The starting design is a 125-residue nanobody modelled against a DUF4369 domain-containing protein from Pedobacter, with all three CDR loops touching a patch of strands and loops. The structures here are predictions, and every effect on binding is computed from them rather than measured.

Target: MTIKQILPITLSLCLFMSCKKNNEKVVFNGTYKGKFIEGLTNQLVSVNAEIKFDGTDYIATNGTGIFAVENSQIKFSMAYIATMDYIGNKVLNGDYKFVIKGDSLILDRITSEINYKNQYRLKRMN

Starting nanobody: QVQLVESGGGSVQAGGSLRLSCAASGNIRNIRQMGWFRQGPGKEREGVASINTKFDRPYYTDSVKGRFTISQDNAKNTIYLQMNSLKPEDTAMYFCAGVNLPKPSRSPFGNFNYWGRGTQVTVSS

Predicted starting complex, target first:
Amino acid sequence: MTIKQILPITLSLCLFMSCKKNNEKVVFNGTYKGKFIEGLTNQLVSVNAEIKFDGTDYIATNGTGIFAVENSQIKFSMAYIATMDYIGNKVLNGDYKFVIKGDSLILDRITSEINYKNQYRLKRMN
Amino acid sequence: QVQLVESGGGSVQAGGSLRLSCAASGNIRNIRQMGWFRQGPGKEREGVASINTKFDRPYYTDSVKGRFTISQDNAKNTIYLQMNSLKPEDTAMYFCAGVNLPKPSRSPFGNFNYWGRGTQVTVSS
């Protein structure tokens, strides 16, 4: 056995471990149901919410579009508002931080407004 | 590149039913929304029903809710419009339409870019 054959095996292992460390994409799939919580801290409103994820597409109670995930952030790009009973503050659009704990998904809108909450509290249903 | 072909139009008495079909062909794998529009005599074209084809989510204009049903058969790349309890005011040319990627819109009937040639529906009193 030549040194060249040993080197390819050793290099492959190192590249394999390095490639695993650089994979940061989180994939969302399935149906999540729960609450959308919005408003000033002492005037919060809570309503039912549902989000379905499939590939790069999402559909929520009041709209649909595409989403992208980077690190612990998700960007929703809404294509249209899809409700006959329009409620503008319930439209899922923009940048959110996400936390996943088991079947629970928490989305917090990225904003500079300290006393204003825009949060989804969801549980995976399938 | 995308072809939409409607069928199923015709004449019917008020209270009757018709089922429209729209077969899609060509480069259709990115079609995200399909729908039915209509244009009556002297009127602007209006949305009737549309469907998000990935999530199978229908939308209806108020005047047809409870009477019309949009559906799809993904194996045949076809959408349908079941029209029940037809009224003379439903008389129009009905067009199938589609859009491949979501575009900003405040309506599930906005920003369609593929259109069929239409099929005539006539409802007599």

Numbering runs sequentially along each chain, without an antibody scheme. The binder's R32 and K54 form salt bridges with target D57, and its F55 lies across target K52, F53, D54, D57, Y58 and I59. Binder Q33, Y59 and P108 gather around target Y80, while binder S105 makes backbone hydrogen bonds with target A79 and I81. Each trial makes substitutions in the binder and is compared with the reference, the best design so far.

Trial 1, F55V/S107L, is predicted to weaken the association greatly. The variant has no reliable pose. Valine probably cannot cover the strand surface that the CDR2 phenylalanine spans, but leucine also adds bulk in CDR3, where serine grazes target Y80 and I81. Either could be responsible.

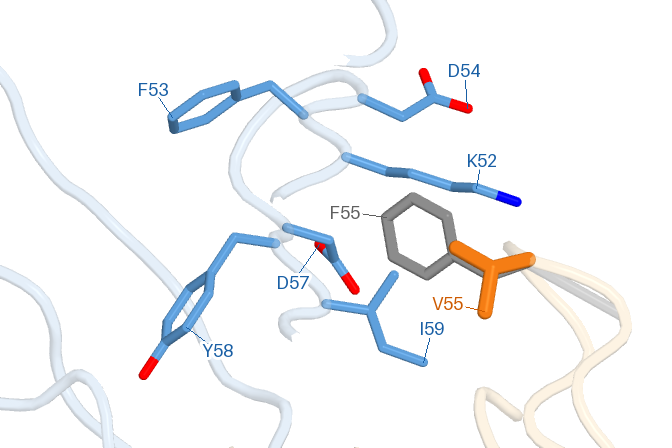
F55V laid onto the earlier pose near target K52, F53, Y58 and I59, with the old side chain gray, the new one orange and target residues blue. In every panel, a dashed line is a polar contact in that particular model; only those that persist from model to model count as bonds in the text.

In trial 2, K54Y/K103S, predicted affinity is sharply reduced. No dependable pose emerges. Tyrosine gives up the lysine's salt bridge to target D57 and puts a large ring beside two aspartates. The loss of binder K103, which only brushes target A79, may also matter.

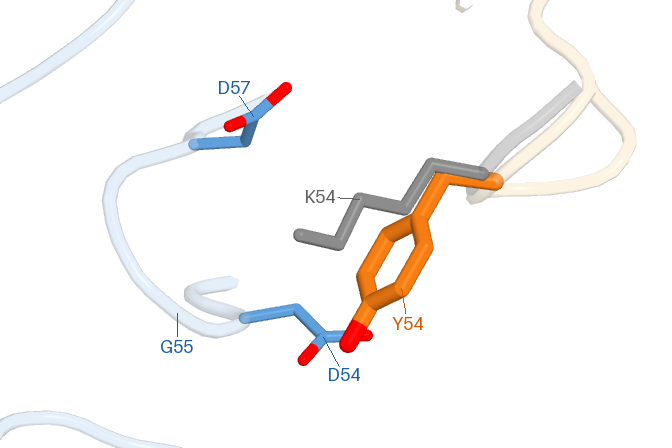
K54Y laid onto the earlier pose beside target D54, G55 and D57.

Carrying R57Q/N100R in trial 3, the nanobody is expected to be a stronger binder, and it becomes the reference. Glutamine rests on target I59 as arginine did, and binder position 100 has no lasting contact in either form. Elsewhere, binder R32 and N52 gain hydrogen bonds to target T56 and Y80 respectively, while binder K54 loses its bond to the target D54 backbone. The benefit may be indirect and cannot be assigned to either substitution.

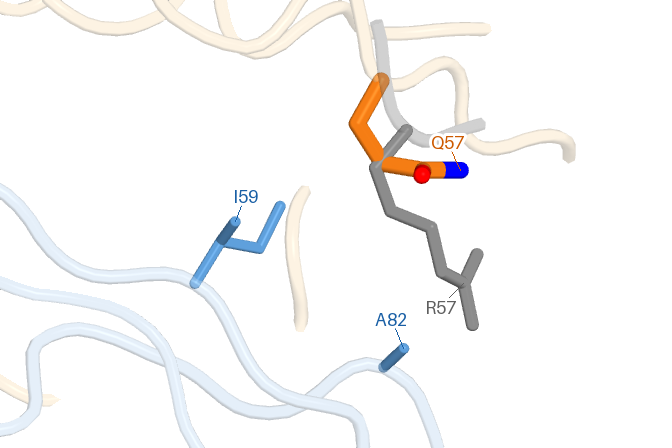
R57Q with target I59 and A82.

Trial 4 tests P108W, and the computed effect is strongly unfavorable. The CDR3 proline sits against target Y80, whereas the tryptophan variant cannot be placed with confidence. A small, rigid ring probably both fits against the tyrosine and shapes the loop, and tryptophan may do neither.

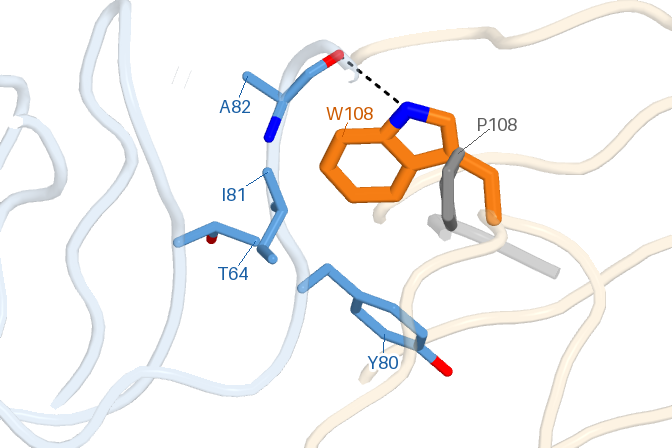
P108W among target T64, Y80, I81 and A82.

With F55Y/K103P in trial 5, the modelled complex seems far more loosely bound. Its pose is uncertain. The added hydroxyl may fit poorly where phenylalanine meets the target strands, or proline may distort CDR3 near target A79. Both replacements of binder F55 come with a second substitution, so its importance is only an inference.

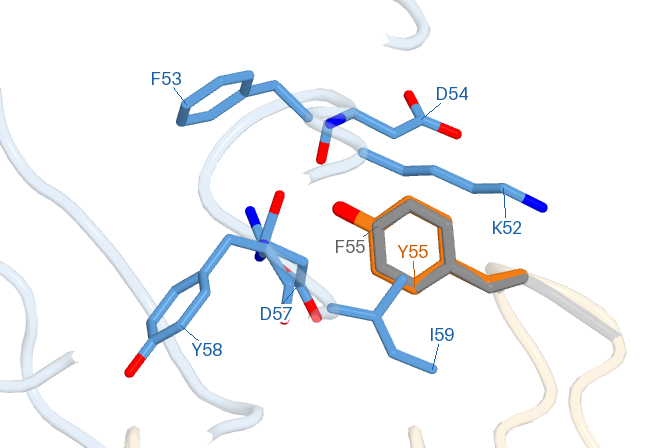
F55Y laid onto the earlier pose near target K52, F53, Y58 and I59.

In the prediction for trial 6, R32P lowers affinity greatly. The CDR1 arginine forms a salt bridge with target D57, hydrogen-bonds to T56 and leans on I66. With proline, no convincing pose remains. It lacks both charge and reach, and it may also bend the loop.

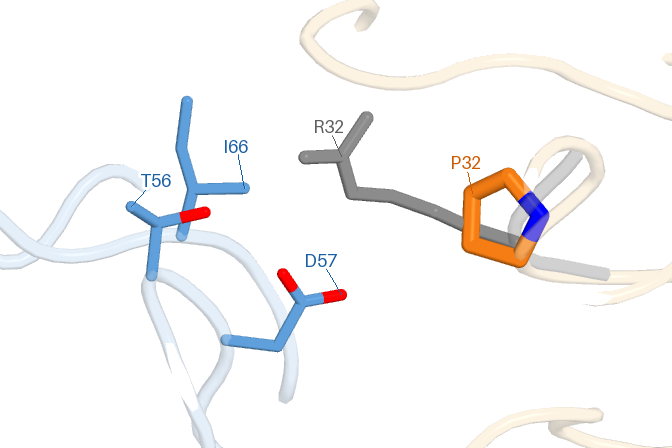
R32P laid onto the earlier pose near target T56, D57 and I66.

Trial 7, K54R/R106Y, leaves the predicted association about the same, so the reference stays. Arginine keeps the salt bridge to target D57 and adds a hydrogen bond to the target D54 backbone. Tyrosine settles against target I81 and M84, which binder R106 only skims. Extra contacts need not add up to a better design.

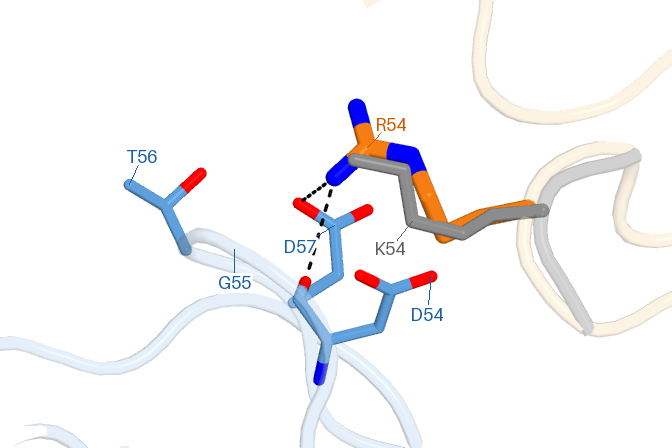
K54R beside target D54, G55, T56 and D57.

After R106Y/S107D in trial 8, computed affinity is much lower. There is no trustworthy pose. Because R106Y is tolerated in trial 7, albeit alongside K54R, suspicion falls on S107D. A carboxylate next to target Y80 and I81 could be costly to shield from water.

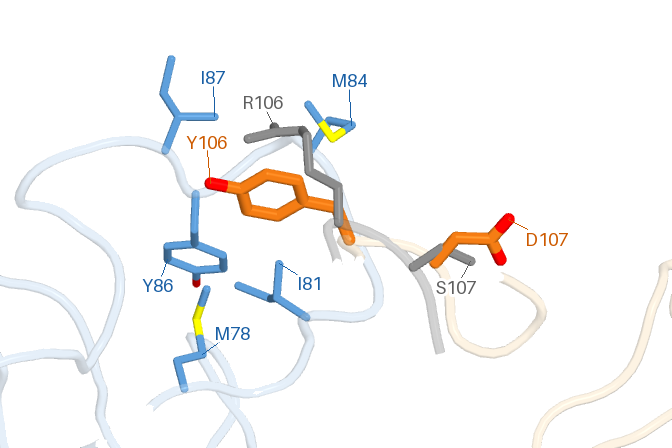
R106Y/S107D with target M78, I81, M84, Y86 and I87.

Trial 9 brings N52F/S107T, predicted to make a far weaker binder. The variant finds no settled pose. Phenylalanine cannot make the CDR2 asparagine's hydrogen bond to target Y80, and threonine adds a branch close to that same tyrosine. The two effects cannot be separated.

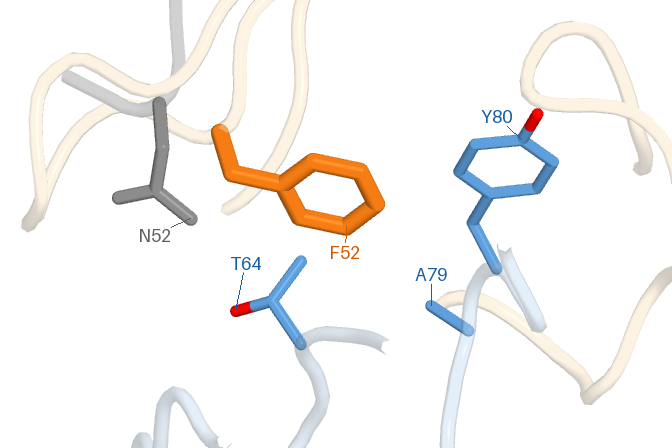
N52F near target T64, A79 and Y80.

For R106G in trial 10, the computed effect is favorable, and the variant becomes the reference. The arginine has only glancing contact with target I81, M84, Y86 and I87, while glycine makes a backbone-to-backbone hydrogen bond with target A79. Its flexibility plausibly lets CDR3 adopt the geometry for that bond. As a lone substitution, it can take the credit.

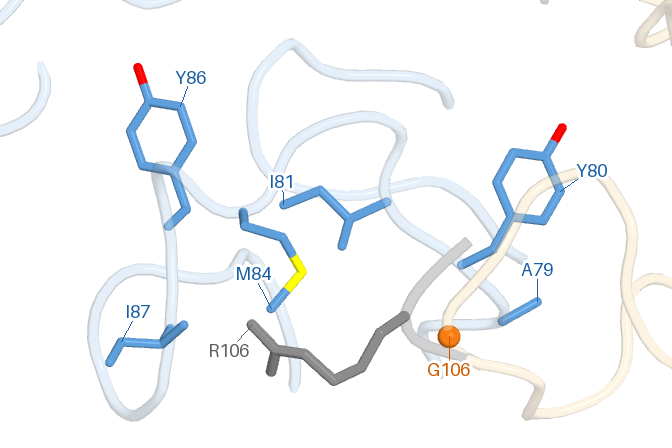
R106G with target A79, Y80, I81, M84, Y86 and I87.

With K54N in trial 11, the modelled complex seems about as tightly bound, and the reference is kept. The lysine lies against target D54 and D57, here without a salt bridge, and the shorter asparagine hardly reaches them. Positive charge at this position therefore appears dispensable, which suggests that charge loss alone may not explain trial 2.

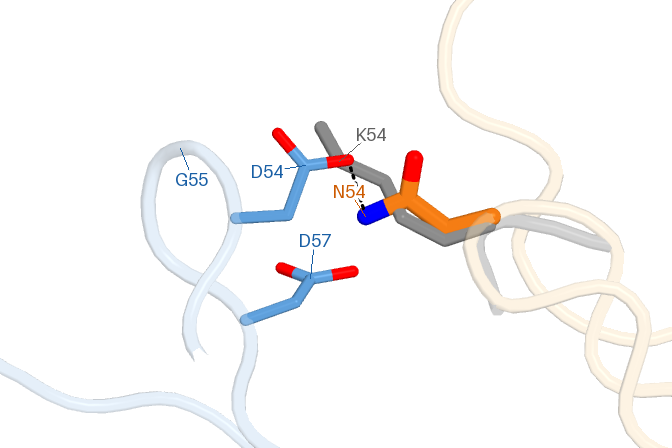
K54N beside target D54, G55 and D57.

In trial 12, R29S/N113D is predicted to boost affinity, and both substitutions are carried forward. Neither position, in CDR1 and CDR3 respectively, holds a stable target contact before or after. Binder Y59 gains a hydrogen bond to target Y80, but the contacts do not reveal why, or which substitution helps.

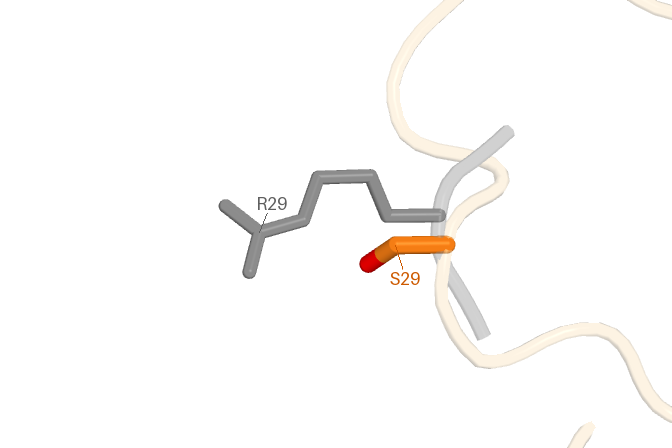
R29S, with no target residue close enough to be drawn.

Trial 13, Q33H/K54R, weakens the predicted association. Histidine keeps the glutamine's contact and hydrogen bond with target Y80, while the salt bridge from binder position 54 shifts from target D54 to D57. Binder S105 loses a hydrogen bond to the target A79 backbone, and binder P108 loses touch with target A82. Given trial 7, histidine disturbing the fit of CDR3 is a reasonable guess, though it is not tested alone.

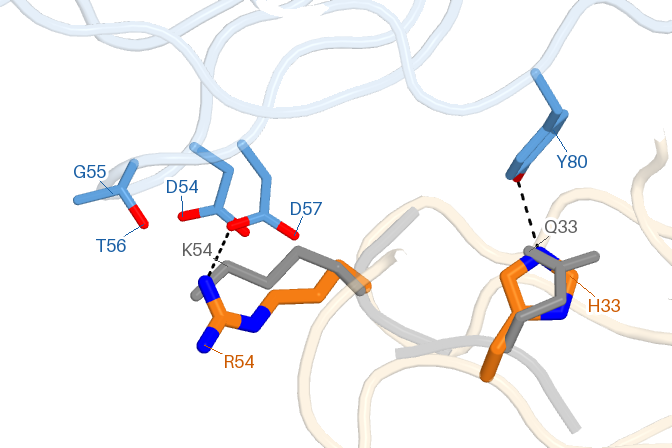
Q33H/K54R with target D54, D57 and Y80.

After R32K/K103V in trial 14, expected affinity falls steeply. Lysine retains the salt bridge to target D57, and valine brushes target A79 much as binder K103 does. The contacts do not explain the drop, which could come from either substitution.

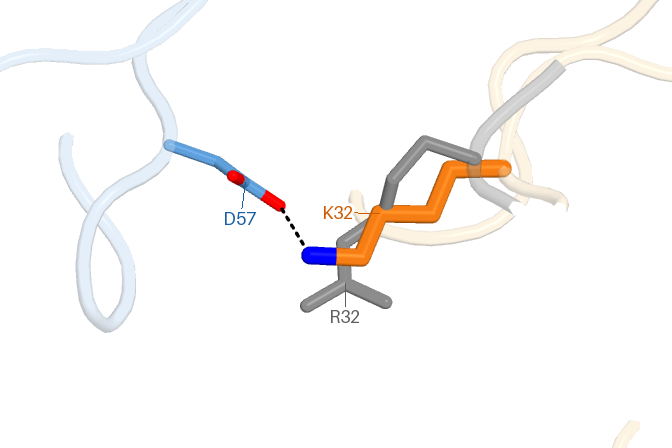
R32K beside target D57.

Carrying N52T/S107D in trial 15, the design is predicted to be a much weaker binder. No reliable pose is found. Threonine may be too short to keep the asparagine's hydrogen bond to target Y80, and the aspartate is already suspect from trial 8.

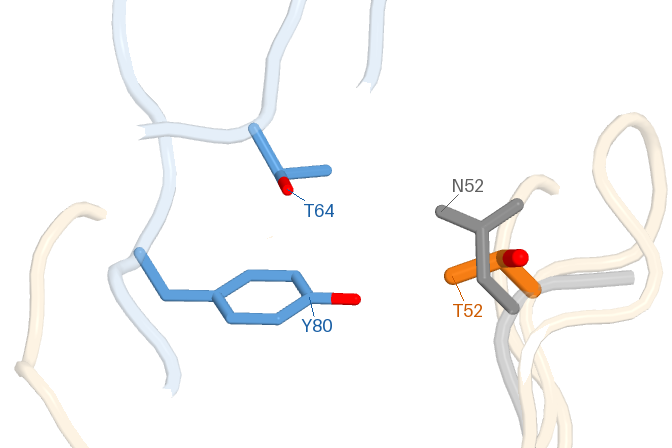
N52T near target T64 and Y80.

The best design overall is the reference from trial 12, carrying R29S/R57Q/N100R/R106G/N113D. It is predicted to bind far better than the start, with moderate confidence in the modelled interface.

Final nanobody: QVQLVESGGGSVQAGGSLRLSCAASGNISNIRQMGWFRQGPGKEREGVASINTKFDQPYYTDSVKGRFTISQDNAKNTIYLQMNSLKPEDTAMYFCAGVRLPKPSGSPFGNFDYWGRGTQVTVSS

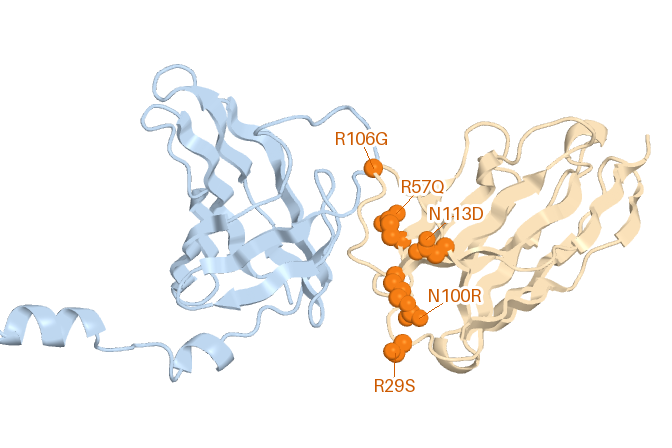
The whole final complex, with the target pale blue, the binder pale orange and side chains that differ from the start as orange spheres.

The predictions favor a binder that surrounds target Y80, with hydrogen bonds from binder Q33, N52 and Y59 and a compact proline at binder position 108. They also favor CDR3 bonding to the target A79 backbone through S105 and a flexible G106. On the strands, the preferred arrangement has binder R32 paired with target D57 and the ring of binder F55 spread over the neighboring surface. Binder position 54 is more forgiving, accepting asparagine and, in one pairing, arginine.

The clearest things to avoid are proline at binder position 32 and tryptophan at 108. The predictions also favor keeping binder Q33, N52, F55, K103 and S107, although each is only ever replaced alongside another substitution. The small serine at 107 deserves particular care, since every variant that changes it loses its modelled pose.